The target is a DUF3828 domain-containing protein from Flavobacteriaceae.

Target sequence: MKSKRHLKLLFALFCTLLLINCSSPESKVTRVVNKFYSEYKHNFRIVNKQYVSDHLYELILKAKEIEDEDAMLIKNSAFPTDKPLLIEGDVFTSLYEGHTSFTIKKTTITGNKATVIVEFKNKKYNQTWEDEVRLVNEKSKWKIDDVIFKKEISSFGSTQQCLNQIINHE

Starting minibinder: MPFDRELDEGQRELLRARVQPAFDDLEEFQRLKERARAGPDPRLERRIERYRRALARYAEFFARYRTVPGAGRVLEEALA

A model of the two together, with the target as the first chain:
């Protein structure tokens, strides 16, 4: 059995290593992705701006504007009970029905860009898949810029492609 | 090949769950097409095209299960 002094020293070294790891660039990227999906309520319309890039947020606002404009047009039309056009299905992961849990698998940083592989599960439907979360560094803060989907699961290639389908109606 | 095996219960539930929004959009598409028979209406035509694209995406999803044993029965039961 080690003495109390050796155990205290090992614990202090362990705590020091934990603090160093929390400050790494990889840990910062991982934390953004973890906080985003932990807070995400499966509704792109209310995502927190602090976690997403300026470009992605502009797409979100534009998609919301189009949905709101269509809802108003329908309400004021001759057929106010028609279904307004809206984005259906989840926008931040491959599965239309969304996920019930997530696990971050791998983080890779190259310059001002990062990629985080996230494993998602939907336990209701017994589905498991991996999506690629792409981040950019904006003013020294890591921001989610896109999520690349599994083609075997989603009809869209990514979050941005999904938002652009309603934006680029033509 | 994943599509040579029988569906697990989660996949059956997924197919059942996806039928409802697909059917809802099909009904809306059909209503709008009937309305469009009254004459040209560019706004109505754009709305119909958006539903046509949505239906194509549902069809793509269901097509992935076309050769999977039992998938046709799940879809038939969900539409009953």
């Amino acid at each position: 059995m080690k003495s109390k002094r050796h155990l205290k020293l090992l614990f202090a070294l362990f705590c020091t290593l934990l603090l160093i790891n929390c400050s790494s660039p990889e840990s910062k990227v991982t934390r953004v992705v973890n906080k985003f999906y932990s807070e995400y309520k499966h509704n792109f319309r209310i995502v927190n701006k602090q976690y997403v890039s300026d470009h992605l947020y502009e797409l979100i606002l534009k998609a919301k504007e189009i949905e709101d404009e269509d809802a108003m047009l329908i309400k004021n039309s001759a057929f106010p009970t028609d279904k307004p056009l809206l984005i259906e299905g989840d926008v931040f992961t491959s599965l239309y029905e969304g996920h019930t849990s997530f696990t971050i698998k791998k983080t890779t940083i190259t310059g001002n860009k990062a990629t985080v592989i996230v494993e998602f599960k939907n336990k209701k439907y017994n589905q498991t898949w991996e999506d690629e979360v792409r981040l950019v560094n904006e003013k020294s803060k890591w921001k989610i810029d896109d999520v690349i989907f599994k083609k075997e699961i989603s009809s869209f290639g990514s979050t941005q492609q999904c938002l652009n389908q309603i934006i680029n109606h033509e | 090949m994943p599509f040579d095996r029988e569906l697990d219960e989660g996949q059956r539930e997924l197919l059942r769950a996806r039928v409802q929004p697909a059917f809802d959009d099909l009904e809306e598409f059909q209503r709008l097409k009937e309305r469009a028979r009254a004459g040209p209406d560019p706004r109505l035509e754009r709305r119909i095209e958006r539903y046509r694209r949505a239906l194509a995406r549902y069809a793509e999803f269901f097509a992935r299960y076309r050769t999977v044993p039992g998938a046709g029965r799940v879809l038939e039961e969900a539409l009953a």

Every structure and outcome here is a computed prediction of the interface, and none comes from an experiment.

## Mutant 1: R57F

Problem: How does R57F, which trades an arginine on the binder's second helix for an aromatic ring, compare with the starting design?

Solution: It underperforms in silico, so the starting design remains the incumbent, the best so far. Arginine lies against target S155 and F156, whereas phenylalanine keeps only S155. Binder L14 also loses target L95, and binder R18 and P21 lose target Y96. Arginine's flexible reach may suit this loop better than a rigid ring.

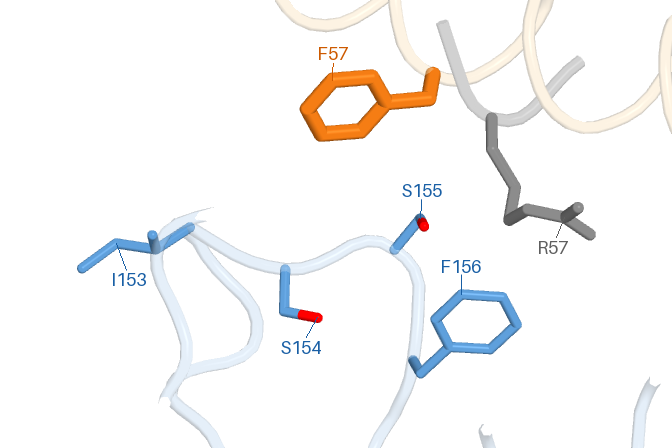
R57F beside target S155 and F156, with the old side chain gray, the new one orange and target residues blue. Each close-up shows one of several predicted models, with close polar atoms joined by dashes; the description keeps to bonds found in a majority of the models.

## Mutant 2: R47K

Problem: What happens with R47K, which keeps a positive charge on the second helix?

Solution: The mutant underperforms in silico. Arginine forms a salt bridge with target D70 and rests on I74 and L85. Lysine gives up all three for a hydrogen bond to the backbone of target K83. Charge alone seems insufficient without arginine's length and broad tip.

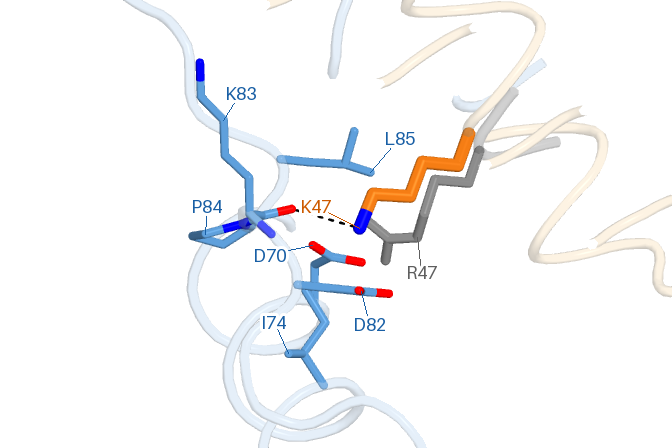
R47K near target D70, I74, K83 and L85.

## Mutant 3: R57A

Problem: How does the binder fare when R57A cuts that side chain to a methyl group?

Solution: In silico, it underperforms the incumbent. Alanine only grazes target S155 and misses F156, and the first helix sheds the same contacts as with R57F. Both replacements lose F156, suggesting that reaching it helps hold the binder in place.

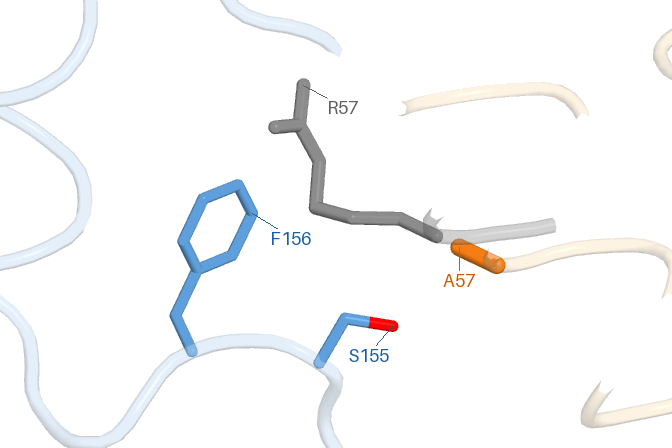
R57A with target S155 and F156.

## Mutant 4: R47T

Problem: What does R47T, a change to a short, uncharged side chain, do?

Solution: It underperforms in silico. Threonine scarcely reaches target L85 and loses D70 and I74. Binder R43 picks up those two partners, but binder R18 and P21 come off target Y96, as they do with R47K. A neighboring arginine apparently cannot stand in for R47.

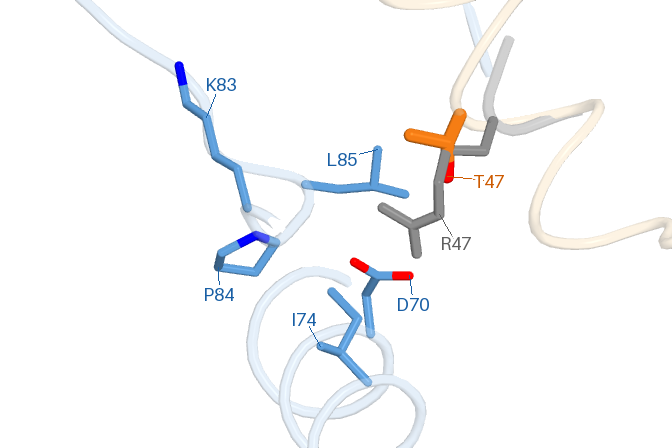
R47T near target D70, I74 and L85.

## Mutant 5: D25K

Problem: D25K reverses a charge on the binder's first helix. What is the effect?

Solution: This mutant underperforms in silico. Aspartate pairs with target K83 but sits near the like charge of E88. Lysine forms a salt bridge with E88 instead, while binder P21 and Y58 lose their packing on target Y96. The original pairing may position the helix better, despite the nearby repulsion.

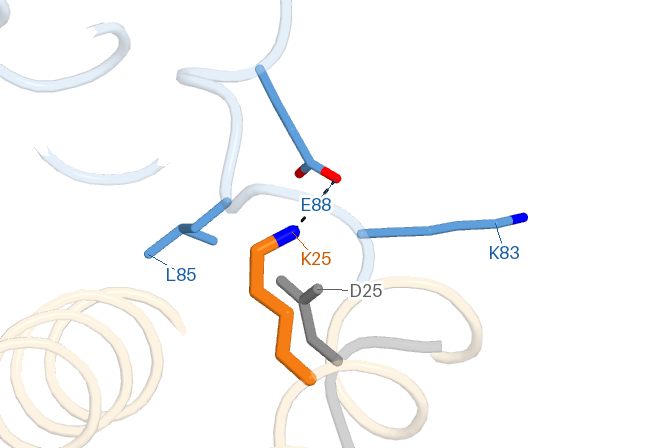
D25K with target K83 and E88.

## Mutant 6: L14Y

Problem: How does L14Y, placing a polar aromatic ring on the first helix, compare?

Solution: It underperforms by a wide margin in silico. Leucine nestles among target L95, E97, Y125 and Q127. Tyrosine retains only L95, adding packing and a backbone hydrogen bond with Y96. Binder Y51 and Y58 also lose hydrogen bonds, so the ring probably fits poorly enough to disturb the other helix.

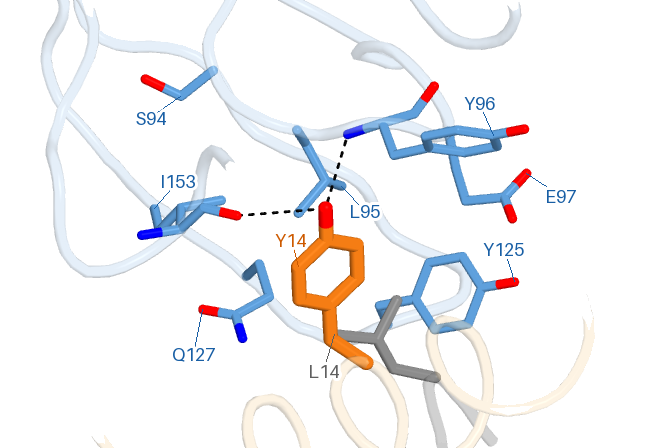
L14Y among target L95, Y96, E97, Y125 and Q127.

## Mutant 7: R35W

Problem: What follows when R35W puts tryptophan toward the end of the first helix?

Solution: The design falls far behind, underperforming heavily in silico. Arginine rests on target F79 and forms a salt bridge with D82. Tryptophan keeps F79 and adds L73, I74 and S77, but cannot pair with the acid. The extra packing seems a poor trade for that bridge.

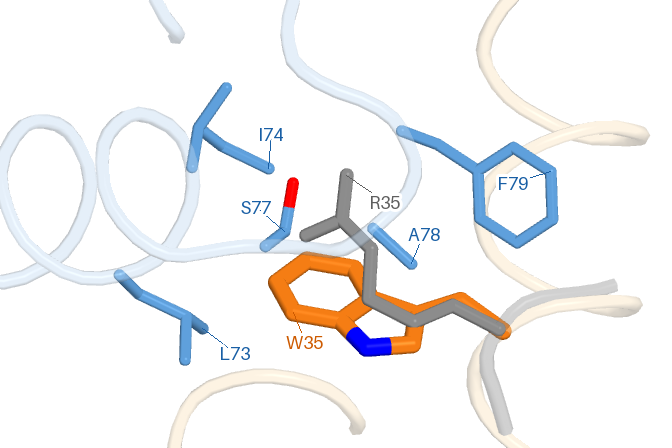
R35W near target L73, I74, S77 and F79, with the old binder laid onto the new pose.

## Mutant 8: Y51W

Problem: What follows when Y51W enlarges an aromatic side chain on the second helix?

Solution: It outperforms the incumbent in silico and takes its place, so W51 is carried forward. Tyrosine makes a hydrogen bond to the backbone of target K83, whereas tryptophan packs against K83 and L85. Covering leucine and the carbon stem of lysine plausibly outweighs the lost bond.

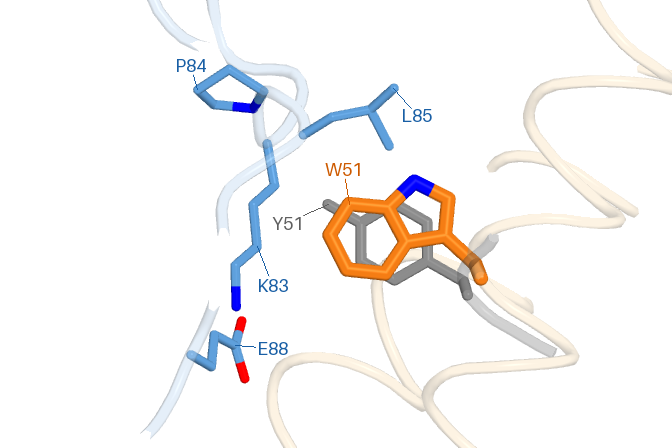
Y51W beside target K83 and L85.

## Mutant 9: G10A

Problem: G10A adds one methyl group early in the first helix. How does it fare?

Solution: It underperforms sharply in silico. Glycine only brushes target Y125 and N126, while alanine presses on N126. Binder R57 also loses a hydrogen bond to target Q165 that the new incumbent makes. Space may be tight here, though the contacts hardly explain so large a drop.

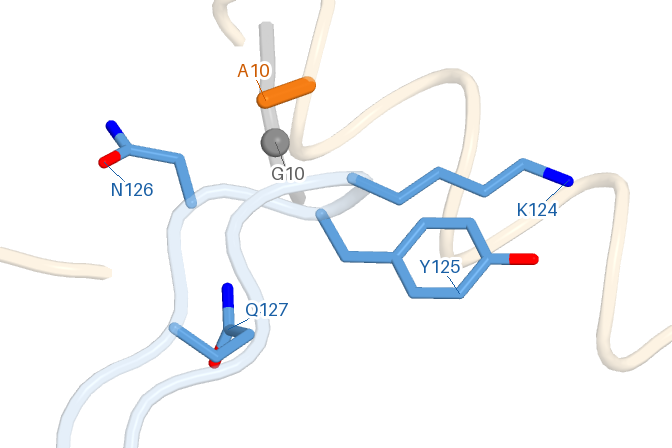
G10A next to target Y125 and N126.

## Mutant 10: A17H

Problem: What does A17H, a larger and more polar residue on the first helix, change?

Solution: It performs on a par with the incumbent in silico and is not kept. Histidine preserves alanine's contact with target Y125 and adds packing and a hydrogen bond with E97. The cost of taking polar groups out of water may cancel that gain.

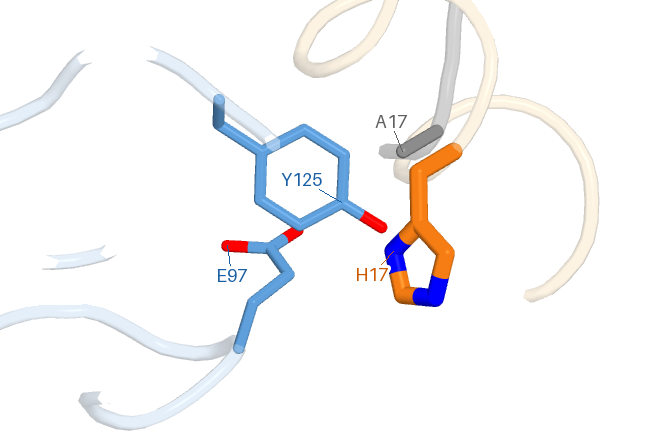
A17H with target E97 and Y125.

## Mutant 11: L14F

Problem: How does L14F, an aromatic substitution without tyrosine's hydroxyl, turn out?

Solution: In silico, it underperforms by a large margin. Phenylalanine keeps target L95 and Q127 but loses E97 and Y125. As with L14Y, binder P21 leaves target Y96 and binder Y58 loses its bond to target E88. Ring shape, more than the hydroxyl, is the likely difficulty.

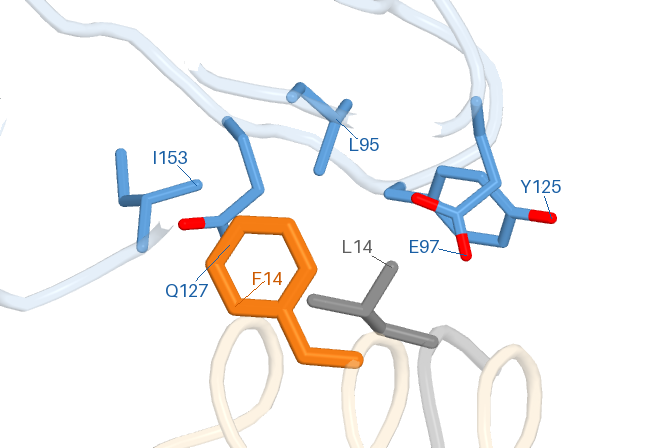
L14F among target L95, E97, Y125 and Q127.

## Mutant 12: R50F

Problem: R50F replaces a charge on the second helix with a nonpolar ring. What results?

Solution: The mutant outperforms in silico and becomes the incumbent, carrying Y51W + R50F. Phenylalanine keeps arginine's contacts with target L85 and H169 and also reaches I166. Binder R43, R46 and R47 gain packing on target L73, E170 and L85, respectively. This largely hydrophobic patch probably suits a ring better than a charge.

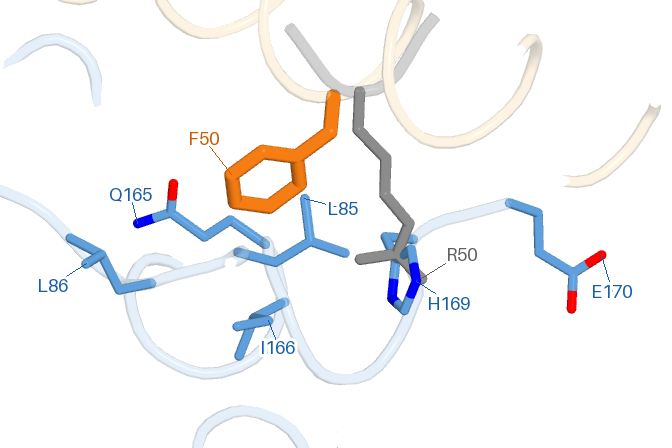
R50F near target L85, I166 and H169.

## Mutant 13: R18Q

Problem: What happens when R18Q makes a first-helix arginine shorter and neutral?

Solution: It underperforms severely in silico. Arginine lies against target Y96 and E97 and forms a salt bridge with the latter. Glutamine manages only a hydrogen bond to E97, and binder P21 loses Y96 too. Both charge and length probably matter, but this mutation cannot separate them.

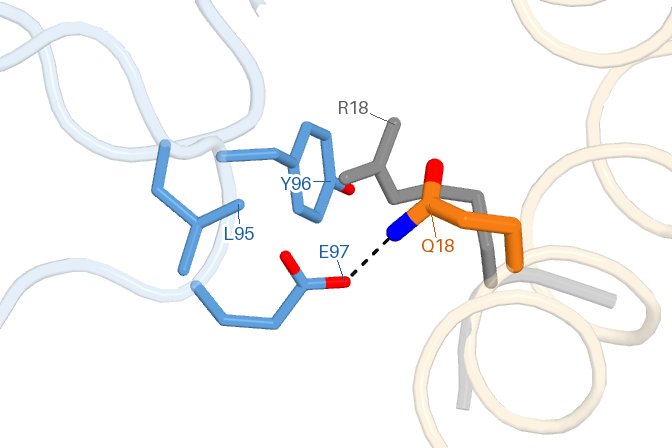
R18Q beside target Y96 and E97.

## Mutant 14: R53E

Problem: What is the effect of R53E, a charge reversal on the second helix?

Solution: It roughly ties in silico, and the incumbent stays. In the incumbent, arginine merely skims target N168 and H169, and glutamate skims only H169. Binder E49 and F50 gain contacts with target H169 and L86, respectively, without evident benefit. So peripheral a position seems to tolerate either charge.

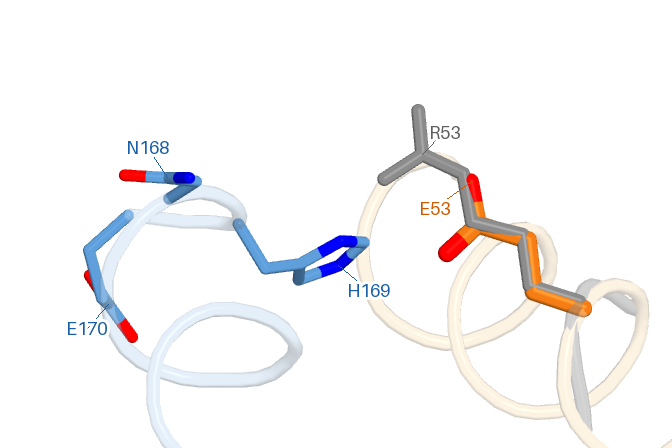
R53E near target N168 and H169.

## Mutant 15: A17H

Problem: How does A17H fare now that the binder also carries F50?

Solution: It again comes out about level in silico and is not adopted. Histidine keeps target Y125 and adds the same contacts with E97, while binder L14 loses target L95. Additional contacts do not necessarily improve a prediction.

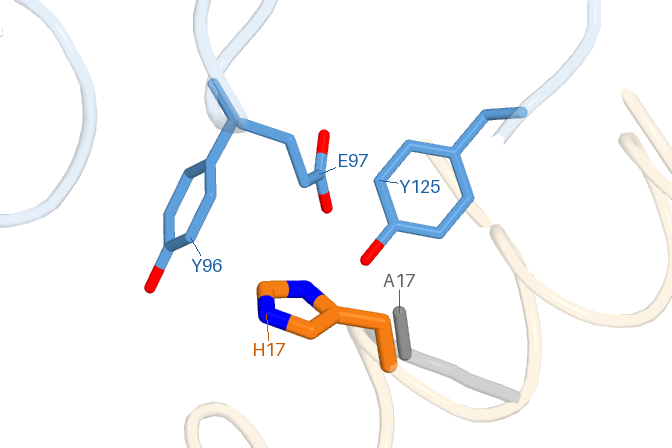
A17H beside target Y96, E97 and Y125.

## What the target favors

The best design is the starting binder with Y51W + R50F. It outperforms the start in silico, and its interface is predicted with confidence.

Its sequence: MPFDRELDEGQRELLRARVQPAFDDLEEFQRLKERARAGPDPRLERRIEFWRRALARYAEFFARYRTVPGAGRVLEEALA

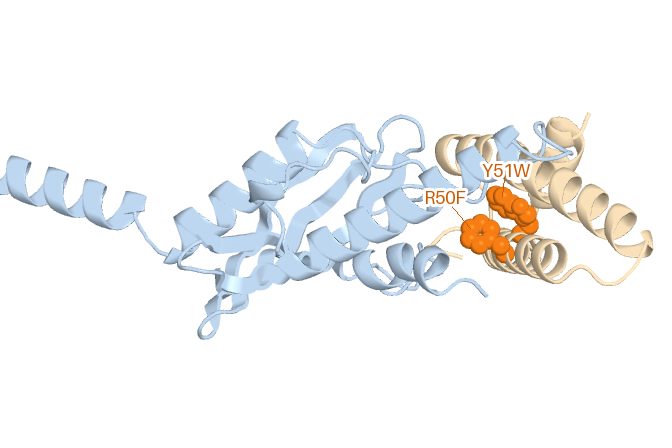
The whole complex, with the target pale blue, the binder pale orange and the side chains that differ from the start as orange spheres.

The predictions favor aromatic packing around target L85, supplied by binder F50, which also reaches I166 and H169, and binder W51, which also covers K83. They favor arginine at binder positions 18, 35 and 47, facing target E97, D82 and D70, and at 57, reaching target F156. Binder D25 is best left paired with target K83.

Near target Y125, the predictions prefer glycine at binder position 10 and leucine at 14, while positions 17 and 53 tolerate the changes tried. They argue against rings at 14, added bulk at 10, and giving up the salt bridges. They also favor keeping the first helix against target Y96, since most underperforming mutants lose binder P21's contact there.